# Fitting a minibinder to a NinB family protein

A tryptophan stands out on one helix of our target, a NinB family protein from Xanthomonadales. Its broad indole ring shares that helix with a methionine and a histidine, and the surrounding surface mixes nonpolar side chains with polar and charged ones.

The target sequence: MKLATESDRTRFIAFVQGQPLPLDVDCKPWRKSRSNDQNAMLWAMYAPLAEHMGYDAEDVHEWMCGHFWGWKDIKVPKTPRNPEGLASVPMRSTTRDENGKRNVIDKATFSKFVEMVDRVAAQAGVFIPMREAA

The starting design, a helical minibinder of 83 residues: MRELLRLLERRGLDPDIAFVLYMAFAPEGKGSPKAAKEILEEVKRRYGEDSEIYRKAVEAARELARELDRRFGRDFEAELEAQ

Computed backbone of the complex, before any changes:
């Protein structure tokens, strides 16, 4: 839970006062993470492309990651439409490494990823408006 | 998925063009022959109707549509060629 305003603080205090004891509470200063800024920019870029093709932004993101880093096969439940029980997933994402461990890509890699997204959109004839990460 | 992308790439197609064509037809129930037609029109506009790039893109799209029709029982190839 993020406490951004004095109103948020007041609501949180009221909530804590209403809770039974014992209570375990952990508070720390909020920090805007670099991965949140990167995600906000990427989702803004994906929106026009996803709308053009009729997909969710999450699907677009997955495919962009696969295009940038490559794909690997994983085992999934077999179905009549997937009798081999294999699905392709990206080798990694912008925030998780090959093993699924959190690992946020650096600025240089993120810039190259954005260049790829813009280049791919151009090949599809889709205009992506410039957006600045907050 | 990798098999279908490699099929497109083996035709010597630009990797980004292959990727957007795959995206237009991928996954089951979400494919859009309309988006694929629009991508092919953009390739034609950028490179020319007589270009090798456009010819390869059209042939790759047909092959991908045919393979998806076989795998998923769809009519993508017919929809791709319809006006």
């Amino acid at each position: 839970m993020k406490l951004a305003t004095e109103s948020d603080r007041t609501r949180f205090i009221a909530f804590v006062q209403g809770q039974p004891l014992p209570l375990d509470v952990d508070c720390k200063p909020w920090r805007k993470s670099r991965s949140n800024d990167q995600n906000a920019m990427l989702w803004a870029m994906y929106a026009p492309l996803a709308e053009h093709m009729g997909y969710d932004a999450e699907d677009v993101h997955e495919w962009m990651c696969g295009h940038f880093w490559g794909w690997k096969d994983i085992k999934v439940p077999k179905t009549p439409r997937n009798p081999e029980g294999l699905a392709s997933v990206p080798m990694r994402s912008t925030t998780r490494d090959e093993n699924g461990k959190r690992n946020v890509i650096d600025k240089a890699t993120f810039s190259k990823f954005v260049e790829m997204v813009d280049r791919v959109a151009a090949q599809a004839g889709v205009f992506i408006p410039m957006r600045e990460a907050a | 998925m990798r098999e279908l992308l490699r099929l497109l790439e083996r035709r010597g197609l630009d990797p980004d063009i292959a990727f957007v064509l795959y995206m237009a037809f991928a996954p089951e129930g979400k494919g859009s022959p309309k988006a694929a037609k629009e991508i092919l029109e953009e390739v034609k506009r950028r490179y020319g109707e007589d270009s090798e790039i456009y010819r390869k893109a059209v042939e790759a799209a047909r092959e991908l549509a045919r393979e998806l029709d076989r795998r998923f029982g769809r009519d993508f190839e017919a929809e791709l060629e319809a006006q």

At the outset, the binder's second helix lies against that tryptophan, Trp63, and also reaches target His67, Arg119 and Val120. The binder's N-terminus and third helix add further contacts.

In each step, a script applies one or two mutations to the running best. All structures and binding effects here come from computation, and none has been measured.

## 1. Glu28Arg

Is predicted binding weaker or stronger with Glu28Arg?

Result: Neither, so the starting design stays.

Binder Glu28 sits in a loop and only grazes target Arg81. Arginine reverses the charge, forms a salt bridge with target Glu62 and rests against Trp63. Meanwhile, binder Pro27 loses its contacts with target Tyr55 and Trp63, so the gains and losses may cancel.

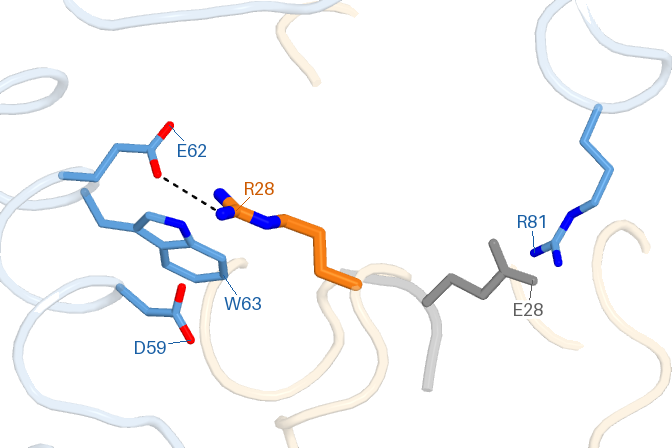
Glu28Arg, with the old side chain in gray, the new one in orange, and target Asp59, Glu62, Trp63 and Arg81 in blue. Dashes in these pictures mark polar contacts in a single prediction; only those that persist from model to model count as bonds in the text.

## 2. Leu5Phe + Asp16Phe

What is the verdict on Leu5Phe + Asp16Phe?

Result: Predicted to be strongly detrimental, and the pair is dropped.

Leu5, on the binder's first helix, hardly reaches target Trp71. Asp16, on its second, forms a hydrogen bond with target His67 and a salt bridge with Arg119, neither of which a phenyl ring can supply. Losing them is the likelier cause, but the mutations come together and the variant cannot be placed reliably on the target.

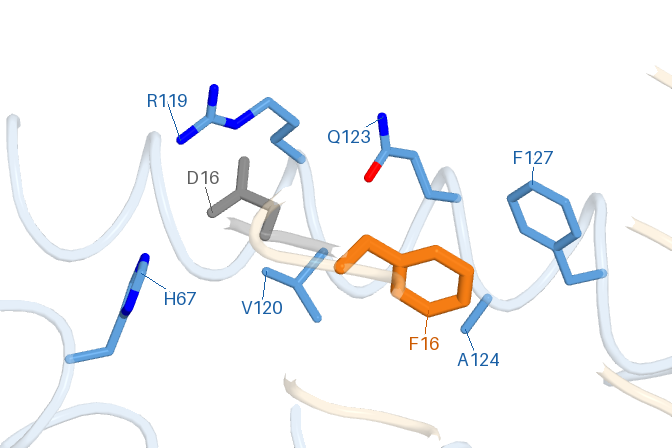
Asp16Phe, with target residues including His67, Arg119 and Val120.

## 3. Ala26Ser

Is Ala26Ser expected to enhance or reduce affinity?

Result: It is expected to do neither, and alanine stays.

In the loop after the binder's second helix, Ala26 makes a backbone hydrogen bond to target Tyr55. Serine leans against that tyrosine instead, and its added hydroxyl finds no hydrogen bond to the target.

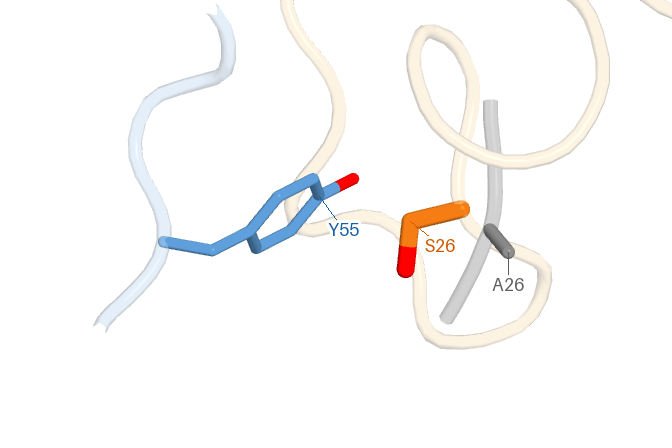
Ala26Ser beside target Tyr55.

## 4. Phe19Tyr + Glu38Gln

What is the predicted effect of Phe19Tyr + Glu38Gln on binding?

Result: Negative. Neither mutation is kept.

Phe19, on the binder's second helix, nestles among target Trp63, Met64, His67 and Val120. Glu38, on its third, hydrogen-bonds to target His52. Tyrosine may push a hydroxyl into largely nonpolar surroundings, while glutamine removes a charge beside the histidine. With no dependable pose for the pair, either could be responsible.

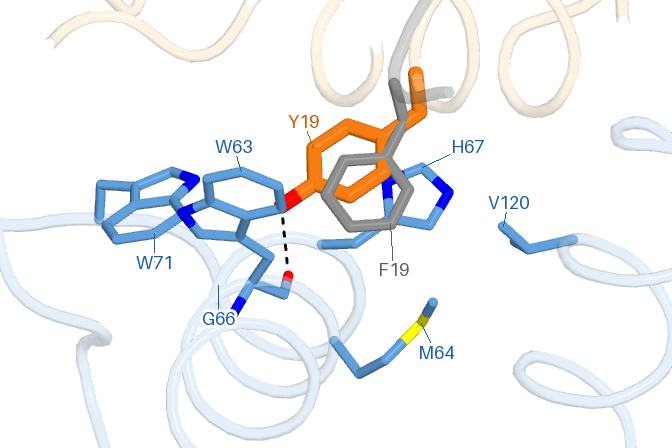
Phe19Tyr, with target residues including Trp63, Met64, His67 and Val120.

## 5. Glu28Asp

Does Glu28Asp enhance modelled binding?

Result: No, it is essentially unaltered, and glutamate stays.

The shorter acid brushes target Arg81 much as the longer one does. Together with step 1, this suggests that neither length nor charge matters much at this binder loop position.

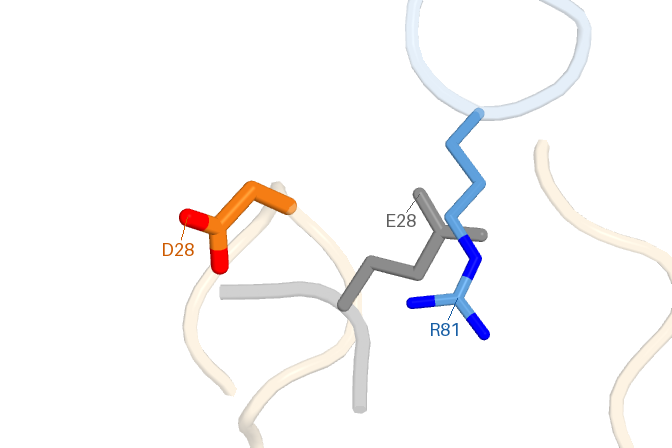
Glu28Asp near target Arg81.

## 6. Met23Tyr

Is the binder predicted to hold more weakly or more strongly with Met23Tyr?

Result: More weakly, so methionine stays.

Met23, on the binder's second helix, touches target Met53 and Trp63 and makes a backbone hydrogen bond to Tyr55. A flexible methionine can bend between such neighbors, whereas a rigid ring may not fit. That remains an inference, because the variant's placement is uncertain.

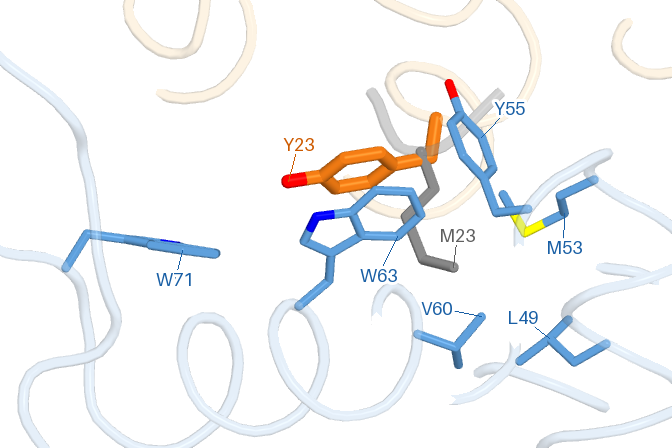
Met23Tyr, with target residues including Met53, Tyr55 and Trp63.

## 7. Glu42Leu

What is the verdict on Glu42Leu?

Result: Computed to be neutral, leaving the running best unchanged.

Glu42, on the binder's third helix, rests against target Gly125, just past the end of a helix. Leucine only skims target Gln123, Ala124 and Gly125, and binder Ile39 loses touch with Ala124. The greasier side chain seems to find little to grip.

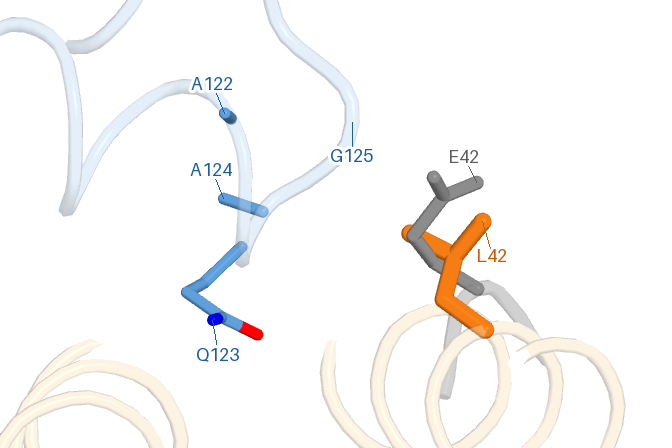
Glu42Leu beside target Ala122, Gln123, Ala124 and Gly125.

## 8. Arg11Ala + Gly31Pro

Should we expect Arg11Ala + Gly31Pro to raise or lower affinity?

Result: Neither is expected, and the pair is set aside.

Position 11, on the binder's first helix, has no lasting target contact before or after. In the binder's loop, proline gives up Gly31's faint touch on target Tyr55. Binder Tyr22 and Ala26 pick up target Trp63 as Pro27 lets go, which looks like an even exchange.

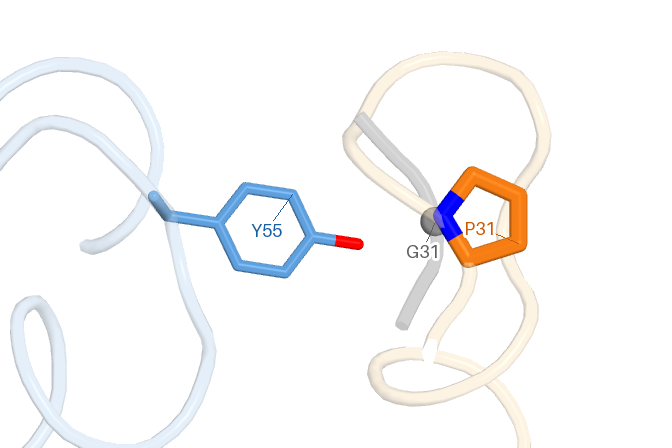
Gly31Pro near target Tyr55.

## 9. Glu42Asn

How does Glu42Asn affect predicted binding?

Result: Positively. This variant becomes the running best.

Binder Asn42 keeps the contact with target Gly125 and adds hydrogen bonds to the backbone of Ala122 and Gln123. Carbonyls at the end of a helix often lack partners, and an amide can donate hydrogen bonds to them, unlike leucine or a charged glutamate. That plausibly explains the gain. Binder Val20 also reaches target Ala124, and binder Glu28 gains a backbone hydrogen bond to target Arg81.

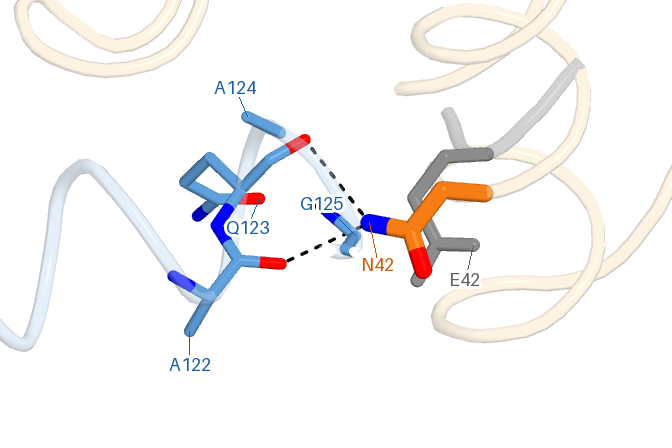
Glu42Asn with target Ala122, Gln123, Ala124 and Gly125.

## 10. Phe19Leu

Is computed binding enhanced by Phe19Leu?

Result: Yes, and Leu19 joins Asn42 in the running best.

Leucine retains the contacts with target Trp63, His67 and Val120 but gives up Met64. The binder's N-terminal contacts shift too: Arg2 trades its salt bridge with target Asp73 for contact with Trp63 and Ser88. A smaller nonpolar side chain may let the second helix settle more comfortably, though the contacts alone do not explain the improvement.

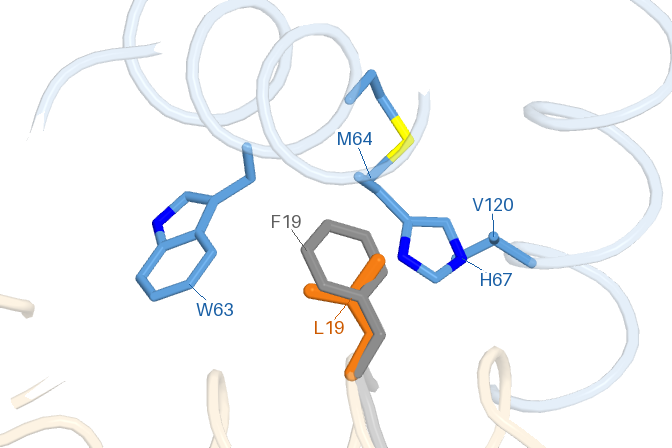
Phe19Leu among target Trp63, Met64, His67 and Val120.

## 11. Pro27Arg

Does Pro27Arg make modelled binding weaker or stronger?

Result: Neither, so proline stays.

In the running best, loop residue Pro27 no longer touches the target consistently. Arginine lies against target Tyr55 and makes a backbone hydrogen bond to it. As in step 1, new contacts from this loop bring no clear benefit.

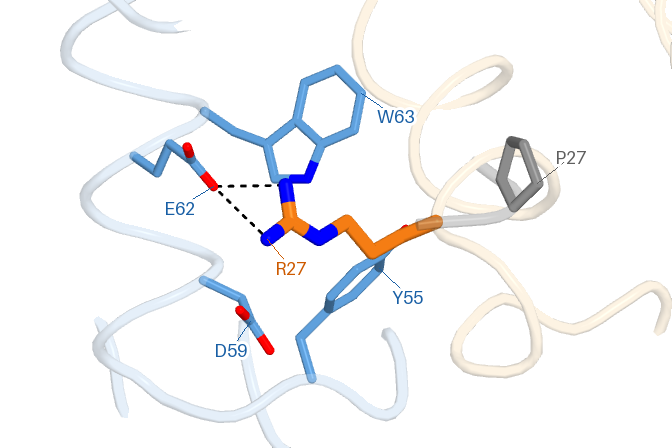
Pro27Arg, with the old binder overlaid on the new pose, near target Tyr55, Asp59, Glu62 and Trp63.

## 12. Ile17Tyr

What is the verdict on Ile17Tyr?

Result: Predicted to be severely detrimental, and it is discarded.

Ile17, on the binder's second helix, rests against target Gln123. The tyrosine variant has no trustworthy pose, and that modest contact hardly accounts for so large a loss. The bulky ring may crowd the interface or disturb the packing of the binder's own helices.

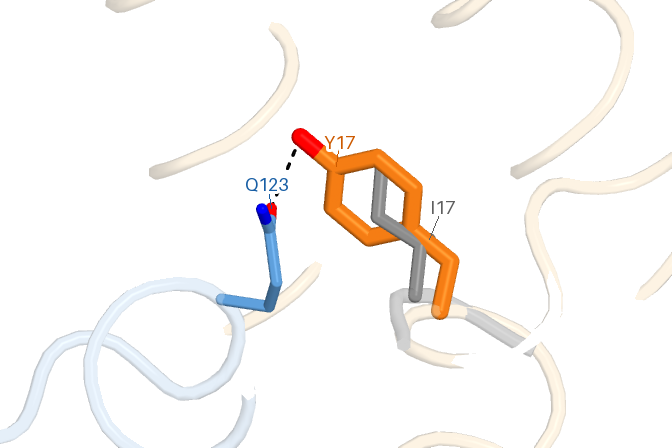
Ile17Tyr beside target Gln123.

## 13. Leu19Met + Asn42Glu

Is Leu19Met + Asn42Glu expected to enhance or reduce affinity?

Result: It is expected to reduce it, so Leu19 and Asn42 remain.

Binder Met19 touches target Met64 and His67 but misses Trp63 and Val120. Restoring the binder's Glu42 removes the hydrogen bonds to the target backbone. Step 9 suggests that this reversal costs something, while methionine's share cannot be separated out.

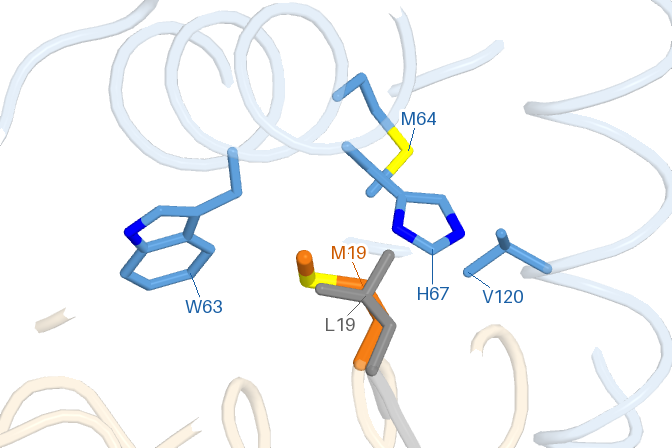
Leu19Met among target Trp63, Met64, His67 and Val120.

## 14. Tyr22Arg

What is the computed effect of Tyr22Arg on binding?

Result: Neutral. Tyrosine stays.

From the binder's second helix, both side chains lie against target Trp63. Arginine's long stem and flat, charged tip can each sit well on an indole ring, which may be why it can stand in for tyrosine.

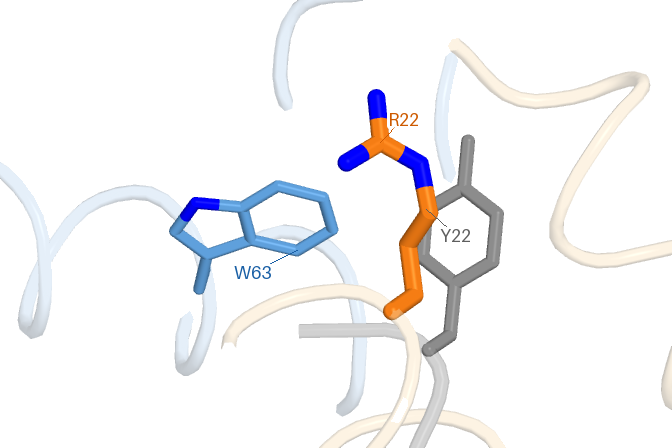
Tyr22Arg beside target Trp63.

## 15. Arg2Val + Leu19Ser

Does Arg2Val + Leu19Ser enhance predicted binding?

Result: No, it is diminished, and both mutations are dropped.

Arg2, on the binder's first helix, spans target Trp63, Trp71 and Ser88, whereas valine just grazes Ser88. Binder Ser19 keeps target His67 but loses Trp63 and Val120. Both mutations shorten side chains that cover nonpolar surface, so both may contribute.

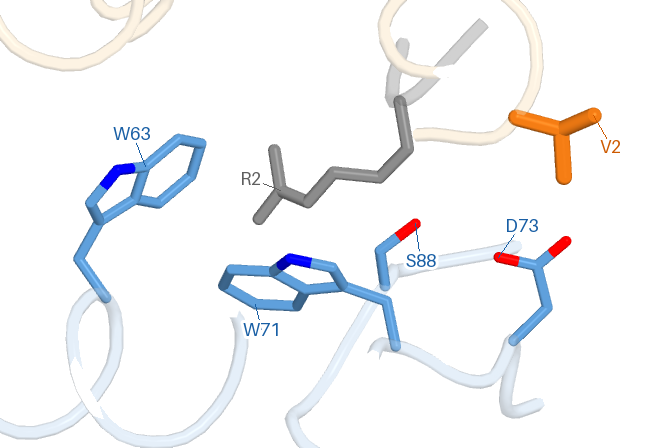
Arg2Val with target Trp63, Trp71, Asp73 and Ser88.

## 16. Arg11His + Ala35Leu

Is predicted binding weaker or stronger with Arg11His + Ala35Leu?

Result: Stronger, and both mutations are carried forward.

Ala35, on the binder's third helix, makes no consistent contact, but leucine reaches target His52 and Met53. Binder Val20 and Tyr47 also gain contacts, with target Val120 and Gln123 respectively. Binder position 11 stays off the interface, so leucine's added nonpolar contact is the likelier explanation, although neither mutation is tested alone.

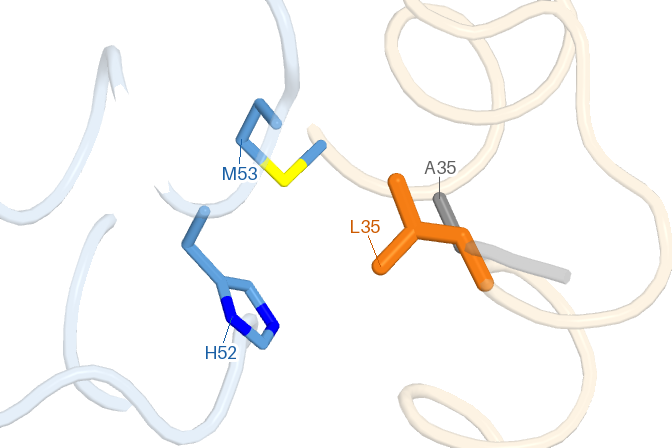
Ala35Leu beside target His52 and Met53.

## The final design

The overall best comes from step 16 and carries Arg11His + Phe19Leu + Ala35Leu + Glu42Asn. It is predicted to bind far better than the start, with a confidently modelled interface.

Its sequence: MRELLRLLERHGLDPDIALVLYMAFAPEGKGSPKLAKEILENVKRRYGEDSEIYRKAVEAARELARELDRRFGRDFEAELEAQ

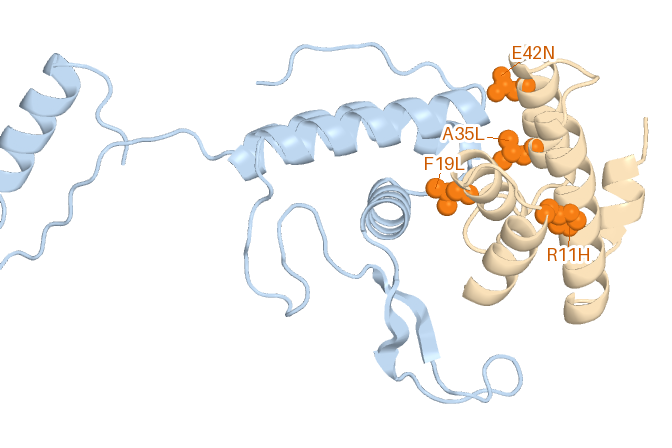
The whole final complex, with the target in pale blue, the binder in pale orange and the mutated side chains as orange spheres.

## What this target wants from a binder

The predictions favor an interface built on the binder's second helix. Asp16 pairs with target His67 and Arg119, while binder Leu19, Val20 and Met23 cover the nonpolar surface around target Trp63 and Val120. At position 19, leucine does better than phenylalanine. Position 22 accepts tyrosine or arginine.

On the binder's third helix, they favor a short hydrogen-bond donor at 42, where asparagine meets the end of a target helix. They probably also favor a nonpolar side chain at 35 long enough to reach target His52 and Met53. The mutations tried in the binder's loop, at 26, 27, 28 and 31, make little difference.

The predictions argue against tyrosine at binder position 23, and especially at 17. Less certainly, since the evidence comes from paired mutations, they also discourage replacing Asp16 with an aromatic residue, shortening Arg2 or putting a polar side chain at 19.